Biochemist: What surface of the target does the binder cover?

Structural biologist: The target is a SnoaL-like domain-containing protein from Raineyella. The binder, a nanobody, covers a helical surface rich in acidic residues and an adjoining loop and strand bearing a tryptophan. Every complex here is a computed model, so every binding outcome is a prediction rather than a measurement.

Biochemist: These are the sequences, numbered sequentially along each chain without an antibody numbering scheme.

Target: MDISGDLSALFETYSTLLAEGDLDHLARLYVYPAMVIAPHARLVVADQDQTRRFFAGSLKGYAEKGIVASQPAVTWSDQPGRGVAAAYVTFTNLDAEGREVNQEHYCYQLVQIDGWWKIATITPLLA

Starting nanobody: QVQLVESGGGLVQAGGSLRLSCAASGFISINHAMYWYRQAPGKEREWVAAINRKYGPTEYADSVKGRFTISRDNAKNTVYLQMNSLKPEDTAVYYCYVVEGRRYWGQGTQVTVSA

This is the structural model for those sequences.
Amino acid sequence: MDISGDLSALFETYSTLLAEGDLDHLARLYVYPAMVIAPHARLVVADQDQTRRFFAGSLKGYAEKGIVASQPAVTWSDQPGRGVAAAYVTFTNLDAEGREVNQEHYCYQLVQIDGWWKIATITPLLA
Amino acid sequence: QVQLVESGGGLVQAGGSLRLSCAASGFISINHAMYWYRQAPGKEREWVAAINRKYGPTEYADSVKGRFTISRDNAKNTVYLQMNSLKPEDTAVYYCYVVEGRRYWGQGTQVTVSA
């Protein structure tokens, strides 16, 4: 099953666009509405403007911590049916010297829309 | 290292057609899509078209939908942009783009559409 390659490419694109500040392209990687699902929050992300605002805040936080790059690793993936997928992704956040600052862990649900994989659900993994 | 070289730009009258090519050298995973962007004088670079080289689906900006067609020749590591029914507002430098570990842009090719 080649879904892992498809998803690795998607998240490599995601991390690269975020690091470059290309928030317009980054917002196109999502289907709308999308949903953040966490123990303390269920947030609807209705449109590309909401996604751009979220990541503008993320970039500010990264700058405060000296983070200039993020390296994704898809640690698990599955395609339980045609056009739907799930993945666990670990992002290793790096400073300008290439040293690890921290890691972030997420579970994603993805859908294939007109042949394109898009992020539909985002769950931050704290433990 | 990836290099992208655009060609096929030029001067054309409104209503005319041009075909742009983007030849890629170096390794690009088939899983990474390729894109066309353009930048008109005094404007921000904007997305024009995308192609998933693995499965073939395409996507277009509303401003070019129905007039432009993106295609690929994976054996030649090349993507194309067929531009029909050109308008003066299509005048821009056209750039090929891919992500493969980092963002790669071509040098751009000028398209000028006269009234």

The starting nanobody is the incumbent until a design beats it. What does Tyr55→Ile/Gly101→Ser do?

Structural biologist: The modelled interaction gets weaker. In CDR2, Tyr55 packs against and hydrogen-bonds to the target's Asp6, whereas isoleucine has no hydroxyl and only grazes other residues. In CDR3, Ser101 loses glycine's backbone hydrogen bond to the target's Glu12, although the binder's Glu100 gains one to Thr16. Either edit could be responsible.

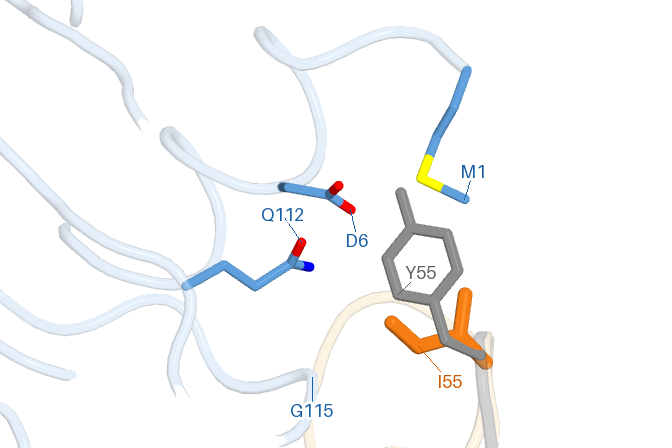
Tyr55→Ile near the target's Asp6, Gln112 and Gly115, with the old side chain gray, the new one orange and target residues blue. Each close-up shows one of several predicted models, with close polar atoms joined by dashes; the text follows the consensus of the predictions, so the two can differ.

Biochemist: And Asn31→Asp/Ile51→Pro?

Structural biologist: Predicted affinity decreases sharply, and no reliable pose emerges. Asn31 in CDR1 rests on the target's Gly5 and Asp6, where another negative charge might be repelled. Ile51 in CDR2 hardly reaches the target's Trp116, but proline could distort the binder's backbone.

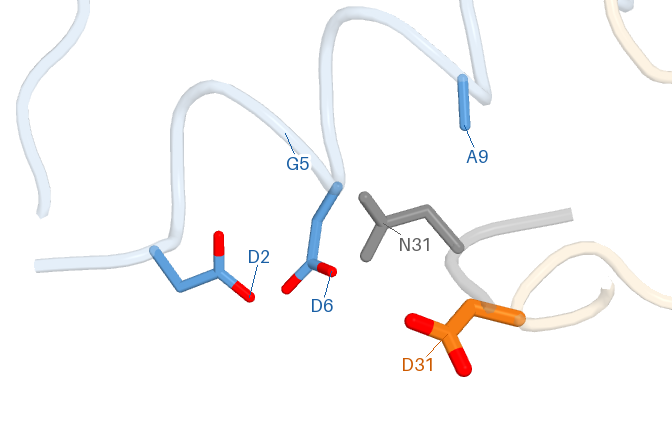
Asn31→Asp, overlaid on the earlier pose, near the target's Gly5, Asp6 and Ala9.

Biochemist: What about Pro57→Asn/Glu100→Asn?

Structural biologist: The pair is predicted to be beneficial and becomes the incumbent. Pro57 in CDR2 only packs against the target, while asparagine's amide also hydrogen-bonds to the backbone of Asp114 and Gly115. The binder's Thr58 gains a backbone hydrogen bond to Trp116. In CDR3, Asn100 removes a negative charge beside the target's Glu12, plausibly easing repulsion. The two contributions cannot be separated.

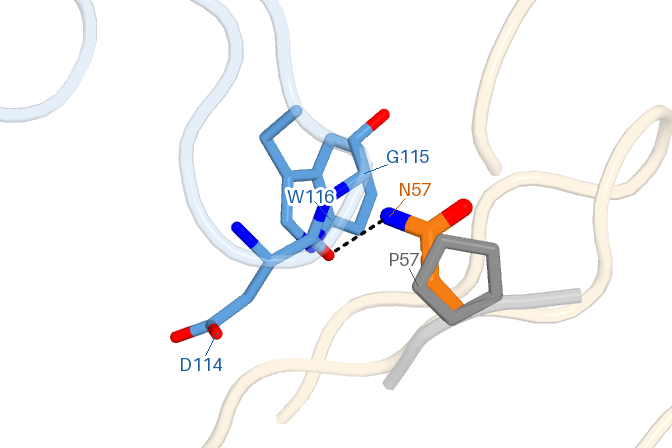
Pro57→Asn beside the target's Asp114, Gly115 and Trp116.

Biochemist: On that background, how does Ser29→Asp/Asn52→Gln fare?

Structural biologist: The modelled interaction gets stronger, so both edits carry forward. Position 29 in CDR1 makes no lasting contact either way. In CDR2, the longer Gln52 keeps asparagine's packing on the target's Trp116 and reaches the backbone of Gly115 with a hydrogen bond. The binder's Asn57 gives up its bonds to that loop, so this exchange only partly explains the gain.

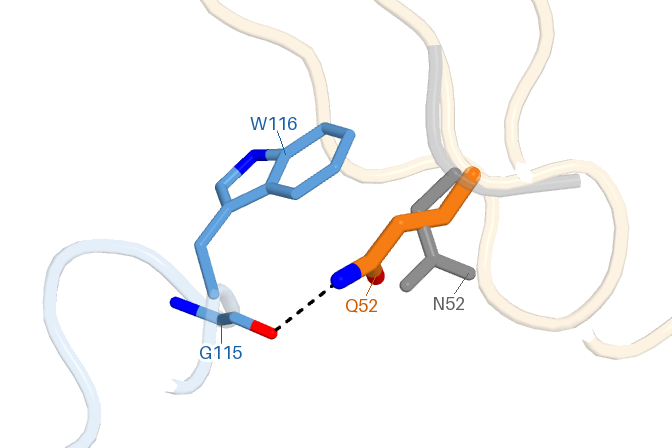
Asn52→Gln beside the target's Gly115 and Trp116.

Biochemist: What happens with Asn31→Leu/Val99→Thr?

Structural biologist: It is predicted to be strongly deleterious. Leu31 still lies against the target's Gly5. Val99 in CDR3 packs on the target's Thr13 and Thr16, which the similarly sized but more polar threonine only brushes. The binder's Lys54 also loses its salt bridge to Asp6, and Gly101 its bond to Glu12, suggesting a wider loosening.

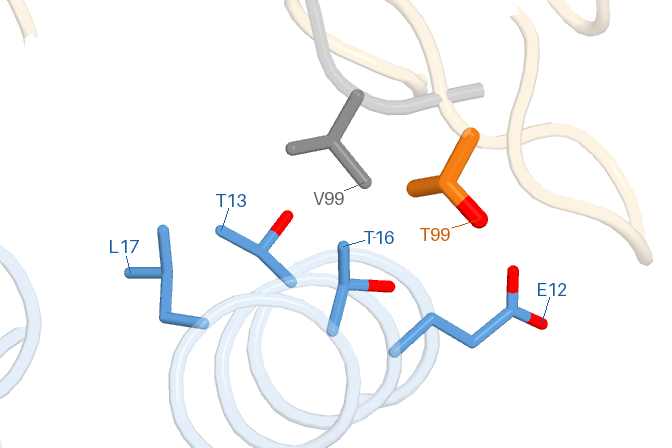
Val99→Thr near the target's Glu12, Thr13, Thr16 and Leu17.

Biochemist: And Ile51→Pro alone?

Structural biologist: Predicted affinity falls steeply, again without a credible pose. Isoleucine has so little target contact that the cause is probably internal: proline lacks a backbone NH and may disrupt the strand leading into CDR2. This edit could account for the earlier paired loss, leaving Asp31 unjudged.

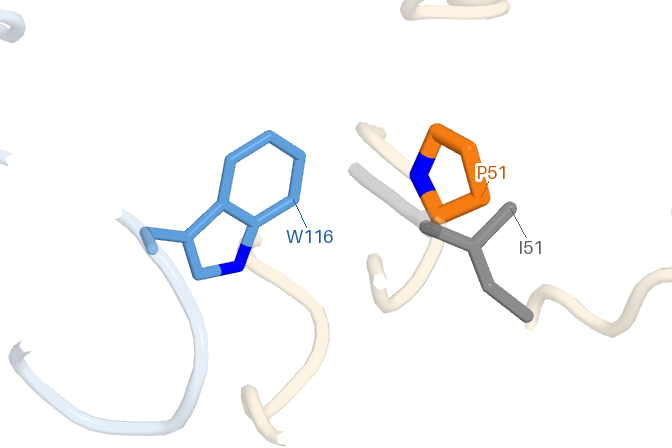
Ile51→Pro near the target's Trp116.

Biochemist: How about Asn31→Ala/Thr58→Ile?

Structural biologist: The modelled interaction weakens. The small Ala31 no longer reaches the target's Gly5, and Ile58 in CDR2 loses threonine's backbone hydrogen bond to Trp116. The binder's His32 and Gly101 both let go of Glu12. New contacts around the target's Leu17, Asp22 and His25 apparently do not compensate.

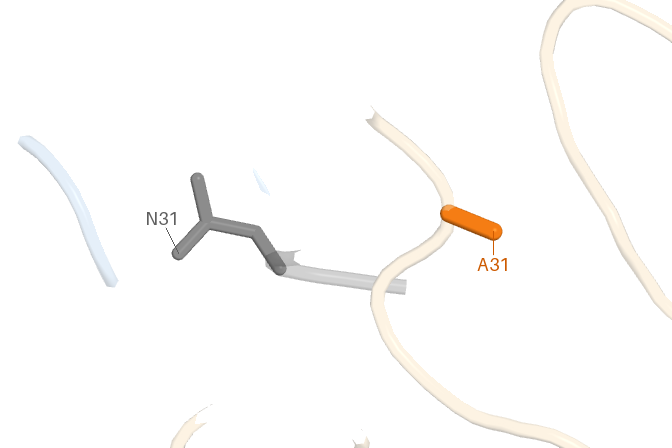
Asn31→Ala, with the old binder overlaid on the new pose and no target residue near enough to draw.

Biochemist: What does Asn57→Tyr do?

Structural biologist: It is predicted to be neutral, so the incumbent stands. Asn57 rests on the target's Gly115, while the tyrosine ring spreads across Asp114, Gly115 and Trp116. Broader coverage brings no evident gain.

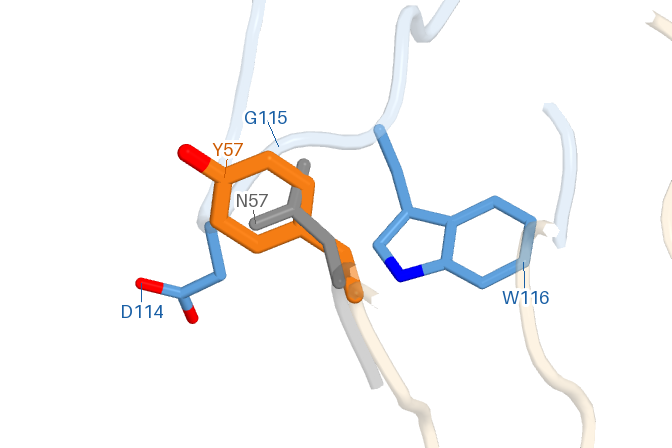
Asn57→Tyr beside the target's Asp114, Gly115 and Trp116.

Biochemist: And Asn57→Phe?

Structural biologist: Predicted affinity is essentially unchanged. The ring, with no hydroxyl, lies on the target's Asp114 and Gly115. An amide and both aromatics do about equally well, so this position seems permissive.

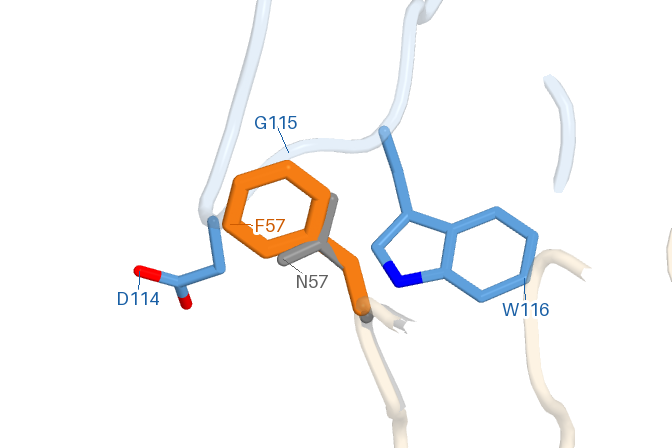
Asn57→Phe beside the target's Asp114, Gly115 and Trp116.

Biochemist: What about Arg103→Gly?

Structural biologist: Predicted affinity increases greatly, making this the incumbent. Arg103 in CDR3 packs on the target's Glu20 and forms a salt bridge with it, while glycine scarcely touches Thr16 or Glu20. The binder's Tyr97 now packs on Glu20. Perhaps arginine's bulk prevents a closer fit, or glycine frees the loop's backbone. An exposed salt bridge can be worth little, since both charges must shed water to form it.

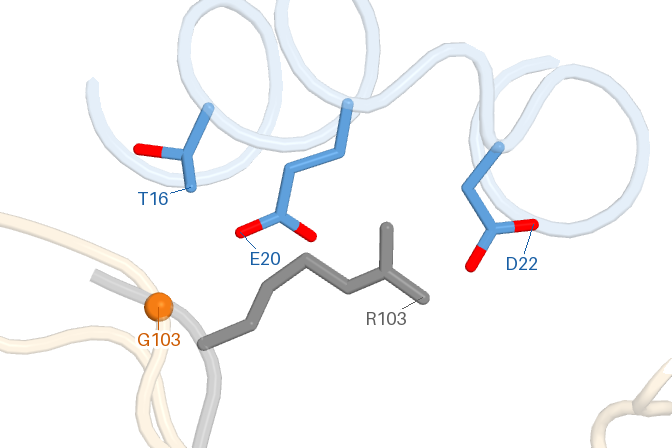
Arg103→Gly near the target's Thr16, Glu20 and Asp22.

Biochemist: From there, what comes of Tyr35→Leu/Tyr55→Arg?

Structural biologist: The modelled interaction gets much weaker. Leu35 in CDR1 keeps tyrosine's contact with the target's His25, and Arg55 replaces ring packing and a hydrogen bond on Asp6 with a salt bridge, also bonding to Gly115's backbone. However, the binder's Trp47 leaves His25, and Gln52 cedes its Gly115 bond as Asn57 gains one. Complementary charge apparently cannot make up for losing these rings.

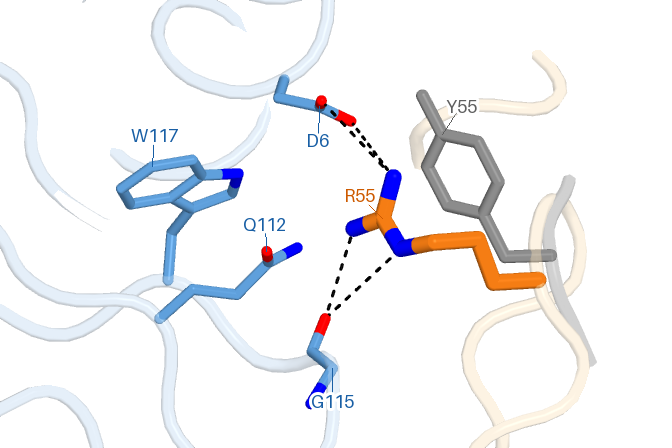
Tyr55→Arg near the target's Asp6, Gln112 and Gly115.

Biochemist: And Asn31→Phe/Tyr55→Ser?

Structural biologist: This is predicted to be highly deleterious, with no dependable pose to inspect. Phenylalanine may be too bulky where Asn31 meets the target's Gly5, and serine is probably too short to reproduce Tyr55's hold on Asp6.

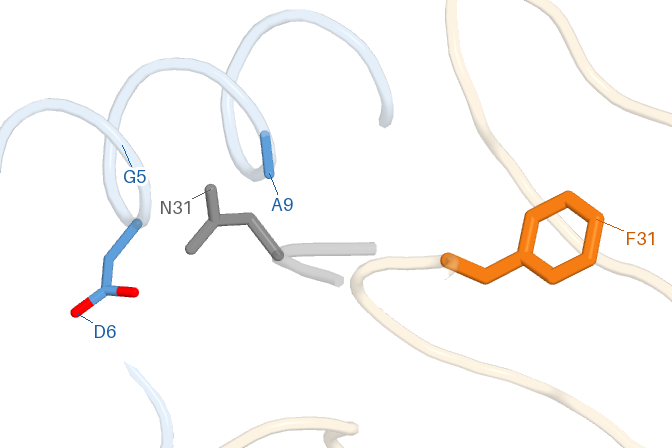
Asn31→Phe, overlaid on the earlier pose, near the target's Gly5, Asp6 and Ala9.

Biochemist: How does His32→Lys/Gly103→Arg fare?

Structural biologist: Predicted affinity decreases markedly. In CDR1, Lys32 trades histidine's packing and hydrogen bond on the target's Glu12 for a salt bridge. Arg103 bridges to Glu20 and Asp22, but the framework's Tyr37 loses Asp22, and the binder's Asp29 ends up near the like-charged Glu12. The loss fits the earlier benefit of removing arginine, though lysine may contribute.

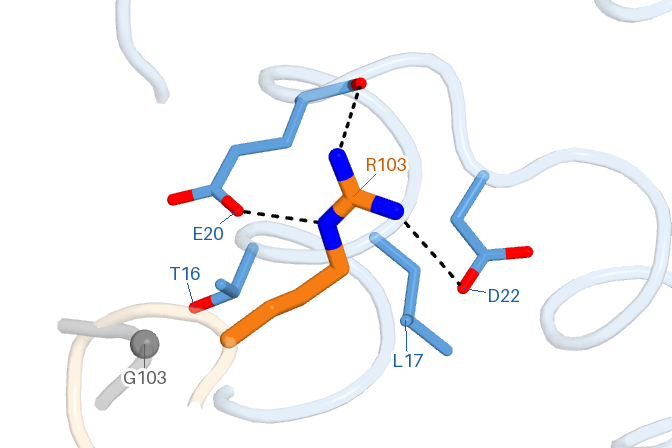
Gly103→Arg near the target's Thr16, Leu17, Glu20 and Asp22.

Biochemist: What about Tyr35→Ser/Glu59→Gln?

Structural biologist: The modelled interaction gets weaker. Little of Ser35 reaches the target's His25, where tyrosine packs. Glu59 in CDR2 forms salt bridges with the target's Arg28 and Lys118; uncharged glutamine keeps only a hydrogen bond to Lys118 and the packing on Trp116. Either loss may matter.

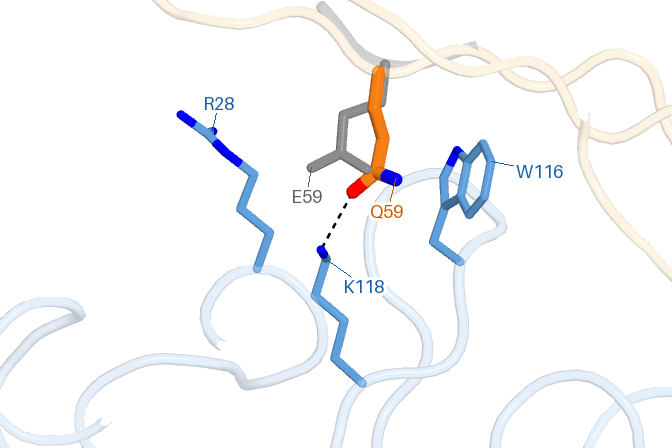
Glu59→Gln near the target's Arg28, Trp116 and Lys118.

Biochemist: And Tyr35→Asn/Val99→Tyr?

Structural biologist: Predicted affinity drops a long way. Asn35 only skims the target's His25. Tyr99 keeps valine's contact with Glu12 but loses Thr13 and Thr16, perhaps because the ring cannot fit there. The binder's Tyr97 also loses its packing on Leu17 and its bond to Glu20, and Tyr37 its packing on Asp22.

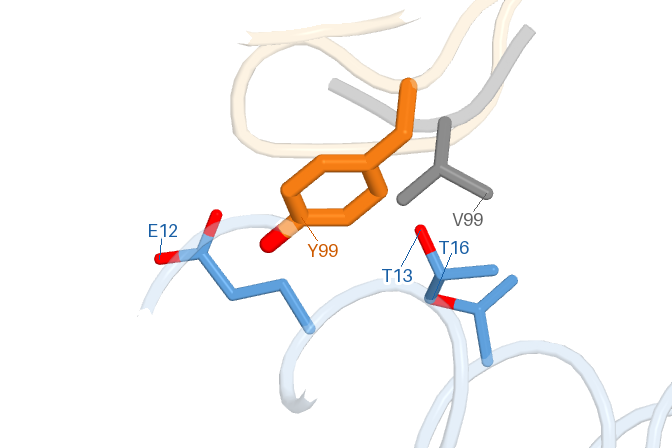
Val99→Tyr near the target's Glu12, Thr13 and Thr16.

Biochemist: What does Asn57→Phe/Thr58→Tyr do?

Structural biologist: The pair is predicted to be neutral and is not kept. Phe57 lies on the target's Asp114 and Gly115, whereas this incumbent's asparagine touches Trp116. Tyr58 preserves threonine's hydrogen bond to Trp116, which uses the binder's backbone and so can survive a different side chain.

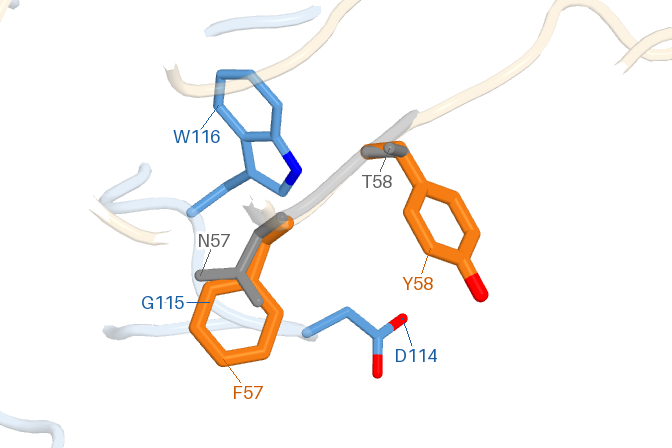
Asn57→Phe/Thr58→Tyr beside the target's Asp114, Gly115 and Trp116.

Biochemist: Which design is best overall?

Structural biologist: The one carrying Ser29→Asp/Asn52→Gln/Pro57→Asn/Glu100→Asn/Arg103→Gly. Its predicted affinity is far above the starting nanobody's, and its interface is modelled with confidence.

Final nanobody: QVQLVESGGGLVQAGGSLRLSCAASGFIDINHAMYWYRQAPGKEREWVAAIQRKYGNTEYADSVKGRFTISRDNAKNTVYLQMNSLKPEDTAVYYCYVVNGRGYWGQGTQVTVSA

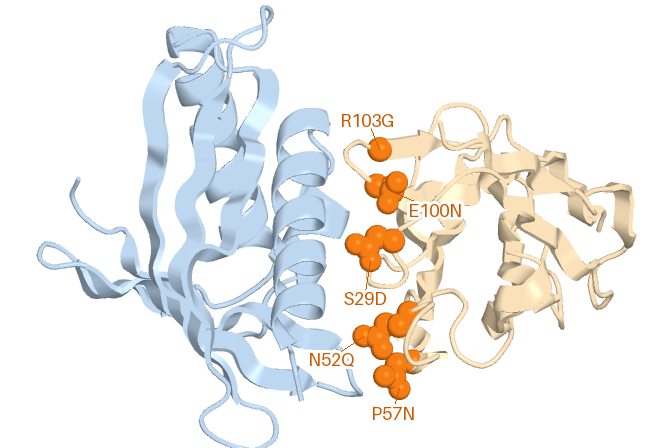
The final complex, with the target pale blue, the binder pale orange and side chains that differ from the start as orange spheres.

Biochemist: So what does this target want from a binder?

Structural biologist: Along the target's helices, the predictions favor binder rings that pack and often hydrogen-bond: Tyr55 on Asp6, His32 on Glu12, Tyr97 on Glu20, and Tyr35, Tyr37 and Trp47 around His25. They also favor a modest amide at binder position 31, compact nonpolar Val99 against the target's Thr13 and Thr16, glycine at 101 and no charge at 100.

Around the target's Trp116, they favor Gln52 reaching Gly115, a backbone bond from position 58, and acidic Glu59 facing Arg28 and Lys118. Position 57 accepts an amide or an aromatic. Most of these preferences come from paired edits or retained contacts, so they are tentative.

The clearest single-edit lessons are to avoid proline at 51 and to choose glycine over arginine at 103. Although this surface is acidic, the predictions favor close fit over added positive charge.